The binder lay across a strongly charged face of the target, where loops carrying phenylalanine, proline and arginine meet helices rich in glutamate. The target was thioredoxin from Pseudomonadota, a member of a family of small proteins well known for reducing disulfide bonds; the sequence used may be one domain of a longer protein. The binder was an antibody Fv, its heavy and light variable chains written here as HC and LC. Everything reported below, structures and outcomes alike, was computed by a structural model and never measured, so each effect is likely but unverified.

Target sequence: MADTSVPDFFQRFPMERVTTGELDAELARDDDRIVILFLWGRDCPNCDIAKRQILLTPERFAWPEVRWLHDNVYDDPKMATRFGLHGIPALFVFHRGKKLGRITSWPGADAFVDAVNRQIAATGATA

Starting binder sequence: VH: EVQLVESGGGLMRPGGSLKLSCAASGFYFIVWIMSWVRQTPEKRLEWVAYIRKGSSNAYYADTEKGRFTISRDNAKNTLYLQLSSLKIEDTAMYYCVRANDPSFTNAYWGQGTSVTVSS VL: DIKMTQSPSSMYASLGERVTFTCKASQDIKNELSWFQQRPGKSPKTLIYRASRLHDGVPSRFSGSGSGQDYSLTISSLEYEDMGVYFCLQSKSVPFTFGGGTKLELK

Folding the sequences together gives this model.
Amino acid sequence: MADTSVPDFFQRFPMERVTTGELDAELARDDDRIVILFLWGRDCPNCDIAKRQILLTPERFAWPEVRWLHDNVYDDPKMATRFGLHGIPALFVFHRGKKLGRITSWPGADAFVDAVNRQIAATGATA
Amino acid sequence: EVQLVESGGGLMRPGGSLKLSCAASGFYFIVWIMSWVRQTPEKRLEWVAYIRKGSSNAYYADTEKGRFTISRDNAKNTLYLQLSSLKIEDTAMYYCVRANDPSFTNAYWGQGTSVTVSS
Amino acid sequence: DIKMTQSPSSMYASLGERVTFTCKASQDIKNELSWFQQRPGKSPKTLIYRASRLHDGVPSRFSGSGSGQDYSLTISSLEYEDMGVYFCLQSKSVPFTFGGGTKLELK
């Protein structure tokens, strides 16, 4: 049975949980924001580093042009299969249903923020 | 634990002004969208306004006709609603609402503060 | 503005009964619909968002369905604590608008 409690991180920073079966519908929304899908799981030190760094400066990660989704791949292993995951954390970037890329391993807060800012500029995504 | 505590309501005459506050705790206030919703004495719910993180992007219902101003003080974790030129029809319970999307995704409602406008 | 029409305005039902409320939008709202419950003397609480997704902590006896202009909330087996008023909200377009509510009472 999946534990329905929400990890403390997701109570503090807004990301919407999405399952494998829900993902296509969420990506097909008429929404011009960039989607970042954060895939994580329990007992993942690098996932914890990413979460901790986001909570140090959460305003840097709350772009109006970005919509955050997340999924726990231990609870939803079909998501790991869908993206051919070999490890977590993994972050996938989409715009208007098109996958733009993936970030394997957390690259650190500054590098991540720079990468997302470049994607916002390149796509012209709007809030 | 997420908490939203509204205050500042009261009894007012038409034409008066009032500033409502909503104190937030248990989450990083600055990264959430904040809204005001009111419930009339007839129990109808009316969306009043929302405000994004630290932006000039505040949105209002047409019924207030420029009389209300939503604002936030992110350093104090407090949401405000300035009510001006009050009318009898502004009588309502005013609720503070936190969400992660303007579409009220993952919404959390406070307990409300009462505003009564009567002659 | 998008008008939201809820039906019925009130209903009586027995414990254990399956009940369904409806909410109709004046135009396509692309599943940007939420359902809220307000128990007597309490503030509203979120039940469902995006037409069909259960908010955290909401019992599985609640479910939402629909698309386009027509949406429904179902309680599969009514419990005593389910008494109250149920509201829908469209958040497709500003201004966001609520339905008039459905009051649920025990027989």
């Amino acid at each position: 049975m999946a534990d329905t409690s929400v990890p403390d991180f997701f109570q503090r920073f807004p990301m919407e949980r999405v399952t494998t079966g829900e993902l296509d519908a969420e990506l097909a929304r008429d929404d011009d924001r960039i989607v970042i899908l954060f895939l994580w799981g329990r007992d993942c030190p690098n996932c914890d580093i990413a979460k901790r760094q986001i909570l140090l400066t959460p305003e840097r990660f709350a772009w109006p042009e970005v919509r955050w989704l997340h999924d726990n791949v231990y609870d939803d292993p079909k998501m790991a299969t869908r993206f051919g995951l070999h490890g977590i954390p993994a972050l996938f970037v989409f715009h208007r249903g098109k996958k733009l890329g993936r970030i394997t391993s957390w690259p650190g807060a500054d590098a991540f923020v720079d990468a997302v800012n470049r994607q916002i500029a390149a796509t012209g995504a709007t809030a | 634990e997420v908490q939203l505590v509204e205050s500042g309501g009261g009894l007012m005459r038409p034409g008066g002004s009032l500033k409502l506050s909503c104190a937030a705790s248990g989450f990083y206030f600055i990264v959430w969208i904040m809204s005001w919703v009111r419930q009339t004495p007839e129990k109808r719910l009316e969306w009043v306004a929302y405000i994004r993180k630290g932006s000039s992007n505040a949105y209002y219902a047409d019924t207030e006709k420029g009389r209300f101003t939503i604002s936030r003080d992110n350093a104090k974790n407090t949401l405000y609603l300035q009510l001006s030129s009050l009318k009898i029809e502004d009588t309502a319970m005013y609720y503070c609402v936190r969400a992660n999307d303007p579409s009220f995704t993952n919404a959390y409602w406070g307990q409300g503060t009462s505003v009564t406008v009567s002659s | 503005d998008i008008k939201m029409t809820q039906s019925p305005s009130s209903m009586y039902a027995s414990l254990g009964e399956r009940v369904t409320f409806t909410c109709k939008a004046s135009q396509d709202i692309k599943n940007e619909l939420s359902w809220f419950q307000q128990r007597p003397g309490k503030s509203p609480k979120t039940l469902i968002y995006r037409a069909s997704r259960l908010h955290d902590g909401v019992p599985s006896r609640f479910s939402g369905s629909g698309s386009g202009q027509d949406y429904s909330l179902t309680i599969s087996s009514l419990e005593y604590e389910d008494m109250g008023v149920y509201f829908c909200l469209q958040s497709k377009s500003v201004p966001f608008t609520f339905g008039g509510g459905t009051k649920l009472e025990l027989k």

Residues were numbered sequentially along each chain. In the starting design, HC Y28, V31 and W32 in CDR-H1 packed against target residues R12, F13, P14, L55, P58 and A62, and the W32 side chain also hydrogen-bonded to the backbone of R12. HC N100 in CDR-H3 rested on P14. From the light chain, E32 formed a salt bridge with target R29, while R50 and R53 in CDR-L2 paired with target E16 and E26. Each variant below was built on the incumbent, meaning the leading design at that point.

The first variant combined HC Y28→F, HC K53→Q and LC K92→R. Y28, in CDR-H1, packed on target R12, L55 and P58; K53, in CDR-H2, made only slight contact with E59 and A62; K92, in CDR-L3, had no steady partner. The interaction made by this variant was predicted to gain strength over the starting design, and all three mutations were carried forward. F28 kept the same packing and its backbone hydrogen-bonded to the backbone of R12. The Q53 side chain hydrogen-bonded to the backbone of A62, and R92 formed a salt bridge and a hydrogen bond with D30. The new polar contacts probably contributed, though the three mutations could not be separated.

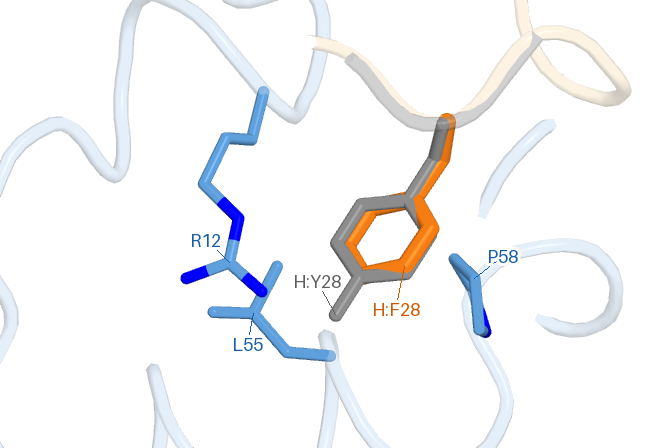
HC Y28→F in close-up beside target R12, L55 and P58, with the old side chain in gray, the new one in orange and the target in blue. Only one of the repeated predictions is pictured each time, with dashes for its possible hydrogen bonds; the text follows the consensus of the predictions, so the two can differ.

The next variant paired HC W32→Y with LC R92→N. W32 packed on target R12, F13 and P14 and hydrogen-bonded to the backbone of R12, while R92 held D30 through its salt bridge. Scored by the model, the variant was predicted to be strongly detrimental, and the incumbent stood. Y32 still packed on R12 and P14 and bonded to the backbone of Q11, but its contact with F13 was gone. N92 had no steady partner, as expected of a side chain without the charge to pair with D30. Either loss may have mattered.

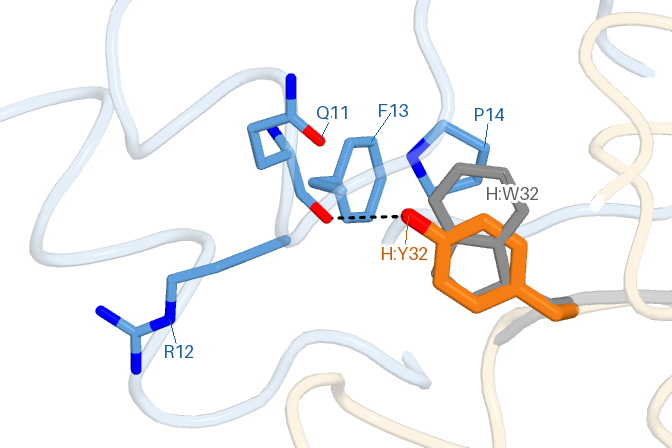
HC W32→Y in close-up, with target Q11, R12, F13 and P14.

Two CDR-H3 mutations followed, HC D101→P and HC S103→E. D101 formed salt bridges with target R29 and R33, and S103 hydrogen-bonded to R29. The double change was predicted to hurt binding badly, so neither mutation was kept. The model gave no placement of P101 or E103 that could be trusted, leaving their contacts unknown. Proline cannot supply the negative charge that aspartate offered the two arginines, which may explain part of the loss.

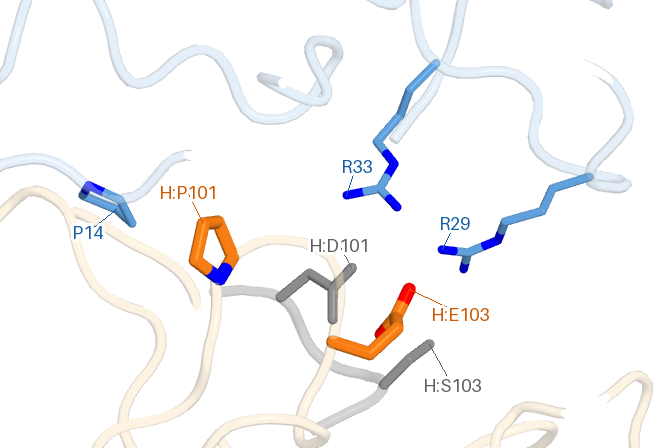
HC D101→P and HC S103→E in close-up, with target P14, R29 and R33.

Another variant joined HC R98→Y, HC Y108→L and LC R50→P. The two CDR-H3 residues made only marginal contact with target Q11. LC R50 was busier: it formed salt bridges with E16 and E26 and packed on R29, although its positive charge also sat close to those of R29 and R67. With these mutations, the overall complex was predicted to be much more loosely bound, and the incumbent was retained. None of the three new side chains was placed reliably. The loss of the charge on R50, which had paired with two glutamates, is a plausible contributor, but the mutations were not tested apart.

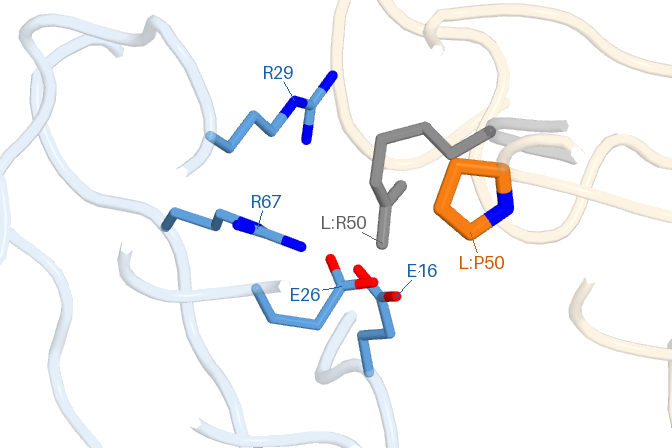
LC R50→P in close-up, laid onto the earlier design's pose, with target E16, E26, R29 and R67.

HC Q53→Y was then combined with LC Y49→H. The Q53 side chain hydrogen-bonded to the backbone of target A62, and framework residue Y49 lightly touched E16. The interaction made by this variant was predicted to lose a great deal of strength against the incumbent, which was left unchanged. Y53 packed on A62 and P64 but no longer made the hydrogen bond, while H49 gained one to E16. Elsewhere, LC D56 formed a salt bridge with R17. With contacts both won and lost, the list did not account for so large a drop.

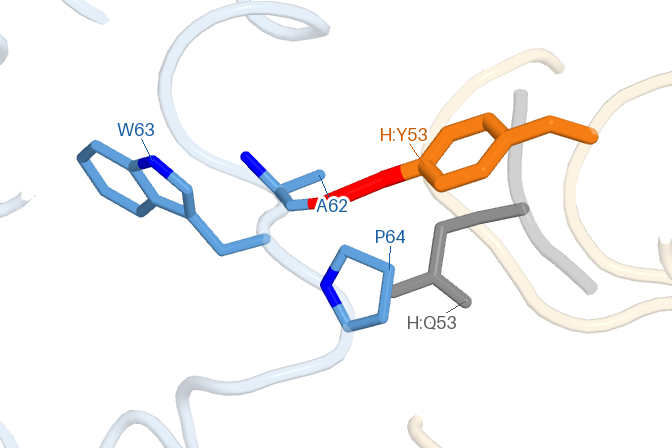
HC Q53→Y in close-up, with target A62, W63 and P64.

Position 32 was revisited with HC W32→F, alongside HC S103→R. W32 packed on target R12, F13 and P14 and bonded to the backbone of R12; S103 hydrogen-bonded to R29. Scored by the model, this variant was predicted to be beneficial, and F32 and R103 both entered the incumbent. F32 gave up the hydrogen bond but packed on the same three residues, a good match for an aromatic, nonpolar ring. R103 now sat near the like charge of R29. HC R98 and N100 gained hydrogen bonds to the Q11 backbone and to E16, whereas LC R50 and R53 lost their salt bridges with E16. Which mutation brought the gain was not resolved.

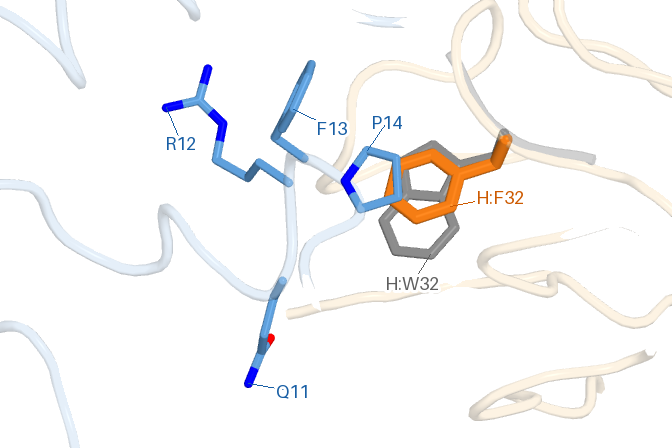
HC W32→F in close-up, with target Q11, R12, F13 and P14.

The following variant carried HC F28→H and LC R53→A. F28 packed on target R12, L55 and P58, with its backbone bonded to that of R12. LC R53 formed salt bridges with E22 and E26, and its side chain hydrogen-bonded to the backbone of R17. The paired change was predicted to hurt binding severely, and the incumbent held. Neither new residue was placed with confidence. Alanine has no charge to offer the two glutamates, a likely part of the cost, while the share due to H28 remained unknown.

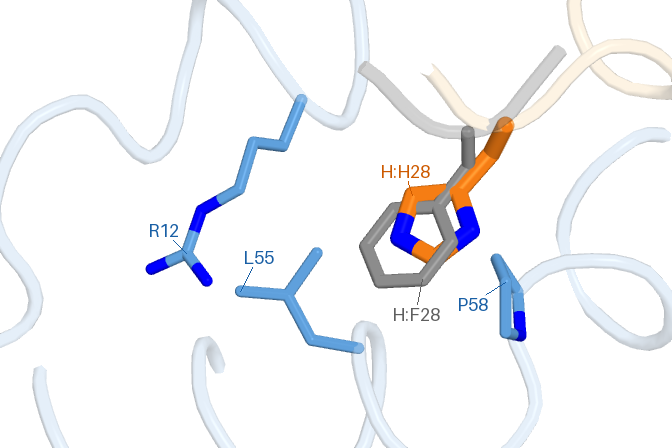
HC F28→H in close-up, with target R12, L55 and P58.

HC I30→A and HC N57→K came next. Neither I30, in CDR-H1, nor N57, in CDR-H2, had a steady contact with the target. With both mutations, the overall complex was predicted to be more tightly bound, and both were carried forward. A30 packed on target E59, as did its neighbor V31, while K57 still touched nothing steadily. The smaller side chain at position 30 may have allowed a closer fit, although a contribution from K57 could not be excluded.

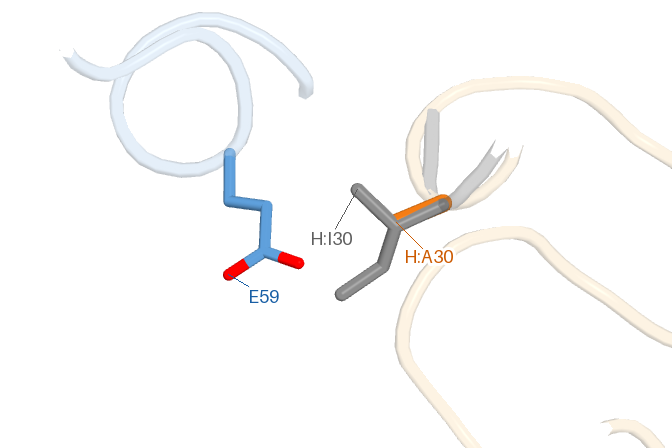
HC I30→A in close-up, with target E59.

Three lysines were then introduced together: HC A30→K, HC Q53→K and LC S93→K. A30 packed on target E59, the Q53 side chain bonded to the backbone of A62, and S93 had no steady contact. The interaction made by this variant was predicted to lose much of its strength against the incumbent, which remained in place. K30 still packed on E59, but K53 only grazed A62 and W63, and K93 found no partner. V31 left E59, and hydrogen bonds from HC T105 to R29 and from N106 to E16 disappeared. The loss of several polar contacts fits the decline without assigning it to one lysine.

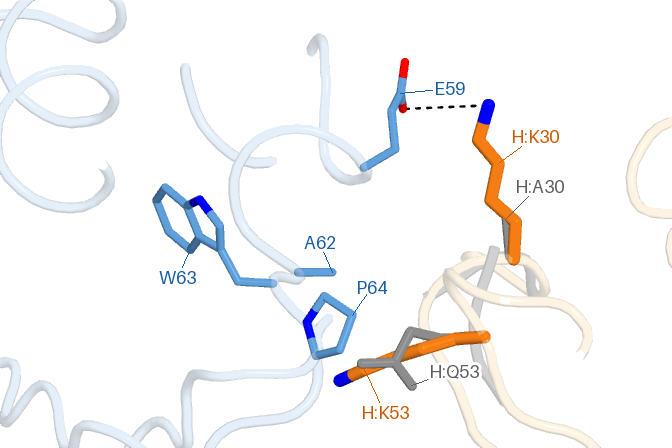
HC A30→K and HC Q53→K in close-up, with target E59, A62, W63 and P64.

A milder pair in CDR-H1 was HC F28→Q with HC A30→G. F28 packed on target R12, L55 and P58 and made its backbone bond to R12, while A30 packed on E59. Scored by the model, the variant was predicted to be inconsequential, and the incumbent was kept. Q28 preserved every contact of F28. G30, having no side chain, lost E59, and V31 let go of it too. The contact with E59 therefore seemed to add little, unless Q28 offset its loss.

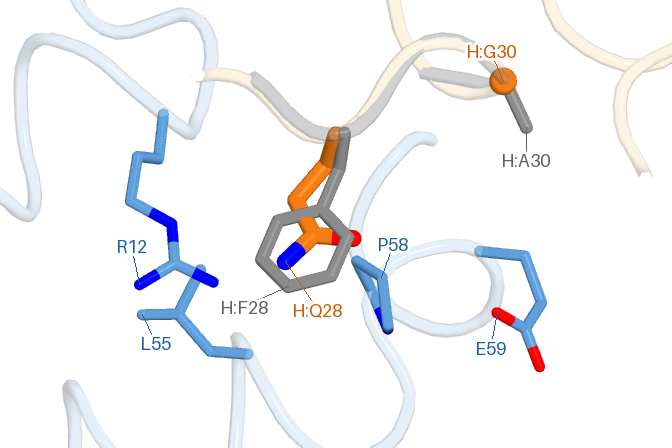
HC F28→Q and HC A30→G in close-up, with target R12, L55, P58 and E59.

Attention moved to the light chain with Y49→T and R53→M. Y49 packed on target E16 and hydrogen-bonded to it; R53 formed salt bridges with E22 and E26 and bonded to the backbone of R17. The double change was predicted to hurt binding heavily, and neither mutation was adopted. T49 lost E16, M53 barely met R17, and the whole binder shifted, costing HC F28 its backbone bond to R12. Uncharged methionine could not replace the arginine's salt bridges, a probable reason for at least some of the loss.

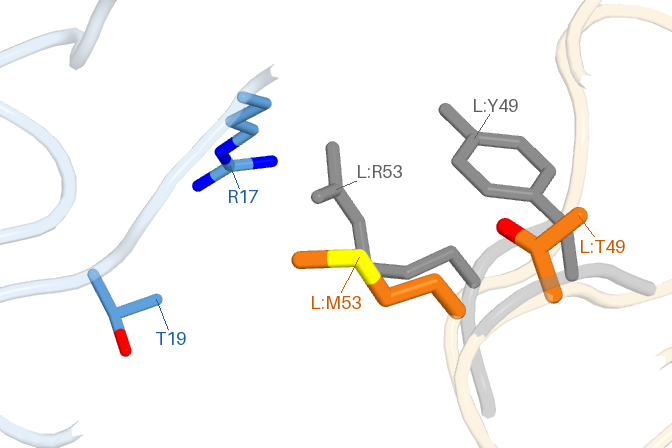
LC R53→M and LC Y49→T in close-up, with the old binder laid onto the new pose and target R17 and T19 shown.

HC F27→W was next tried with LC R50→Y. F27, in CDR-H1, packed on target R12, and R50 held E26 in a salt bridge while packing on R29. With these mutations, the overall complex was predicted to be far more loosely bound, so the incumbent was unchanged. W27 still packed on R12 and Y50 on R29, but the salt bridge to E26 was lost, since tyrosine carries no positive charge. HC D101 and T105 also lost their polar contacts with R29.

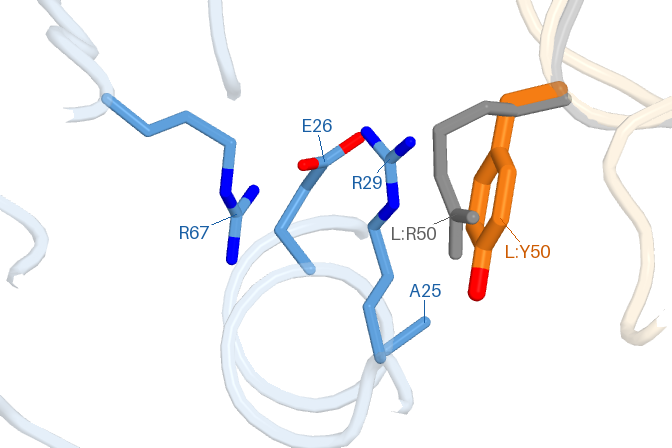
LC R50→Y in close-up, with target A25, E26, R29 and R67.

A triple variant brought together HC V31→I, HC D101→M and LC Y49→W. V31 packed on target P14, P58, E59 and A62; D101 formed salt bridges with R29 and R33; Y49 packed on E16 and bonded to it. The interaction made by this variant was predicted to lose strength sharply against the incumbent, which stayed. I31 kept its packing and added F13, but M101 only skimmed E16 and W49 only skimmed R17. HC R103 gained a salt bridge with E26. Loss of the negative charge at position 101 may have outweighed these gains.

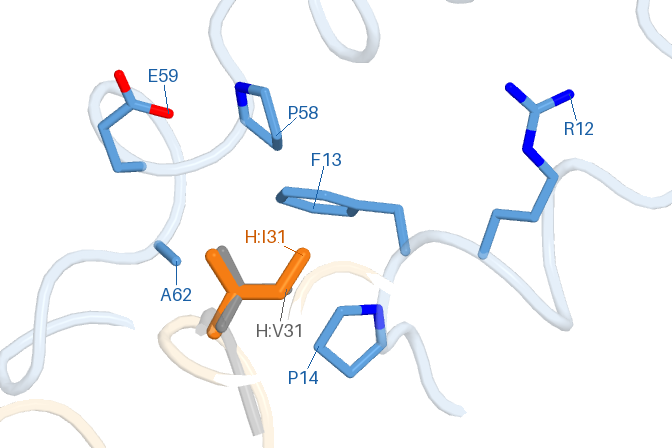
HC V31→I in close-up, with target R12, F13, P14, P58, E59 and A62.

HC D101→S was also tested with LC R92→K. D101 formed salt bridges with target R29 and R33, and R92 formed one with D30. Scored by the model, this variant was predicted to be strongly detrimental, and the incumbent was not replaced. S101 and K92 both lacked steady contacts. Serine is polar but uncharged, so it could not stand in for aspartate between two arginines. K92 kept its positive charge yet did not hold D30. HC N100 exchanged its bond to E16 for one to the backbone of M15.

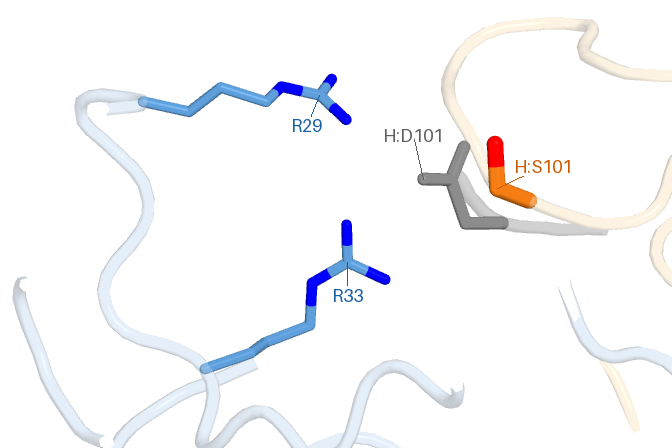
HC D101→S in close-up, with target R29 and R33.

The best design overall was thus the incumbent built from HC Y28→F, I30→A, W32→F, K53→Q, N57→K and S103→R with LC K92→R. It was predicted to be far better than the starting design.

Final binder sequence: VH: EVQLVESGGGLMRPGGSLKLSCAASGFFFAVFIMSWVRQTPEKRLEWVAYIRQGSSKAYYADTEKGRFTISRDNAKNTLYLQLSSLKIEDTAMYYCVRANDPRFTNAYWGQGTSVTVSS VL: DIKMTQSPSSMYASLGERVTFTCKASQDIKNELSWFQQRPGKSPKTLIYRASRLHDGVPSRFSGSGSGQDYSLTISSLEYEDMGVYFCLQSRSVPFTFGGGTKLELK

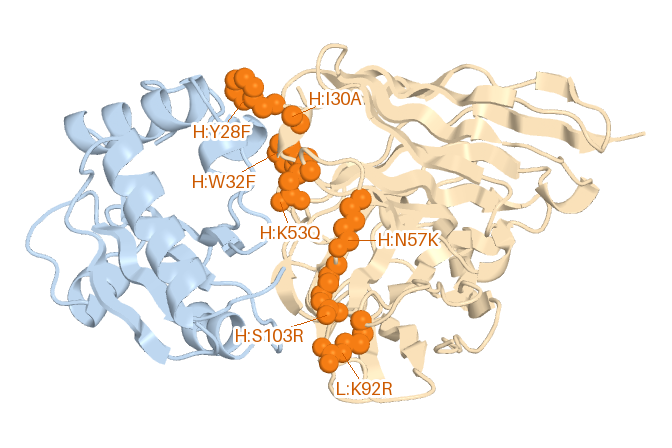
The whole final complex, with the target in pale blue, the binder in pale orange and the side chains that differ from the start as orange spheres.

Taken together, the predictions favored a binder that answers this target's charges while keeping a compact, largely nonpolar CDR-H1. The clearest position was HC 101, where aspartate faced target R29 and R33: proline, methionine and serine all came with large losses, though always beside another mutation. On the light chain, arginine was favored at 50 and 53 to meet E26 and E22, and the uncharged replacements tried there all accompanied steep declines. Arginine was likewise favored at LC 92 opposite D30, where neither asparagine nor lysine kept the contact. Tyrosine at LC 49 suited E16 better than histidine, threonine or tryptophan appeared to, again only in combination.

In CDR-H1, position 32 called for an aromatic side chain packing on R12, F13 and P14; phenylalanine appeared in an improved design, whereas tyrosine fared badly alongside the loss of R92. Position 28 tolerated phenylalanine or glutamine, and position 30 favored something small, with lysine there doubtful. At HC 53, glutamine bonding to the backbone of A62 looked preferable to tyrosine or lysine. The main things to avoid were removing charges that pair with the target's arginines and glutamates, and assuming that a like-charged or larger substitute would preserve a contact. Because nearly every lesson rests on mutations made together, single changes would be needed to confirm each one.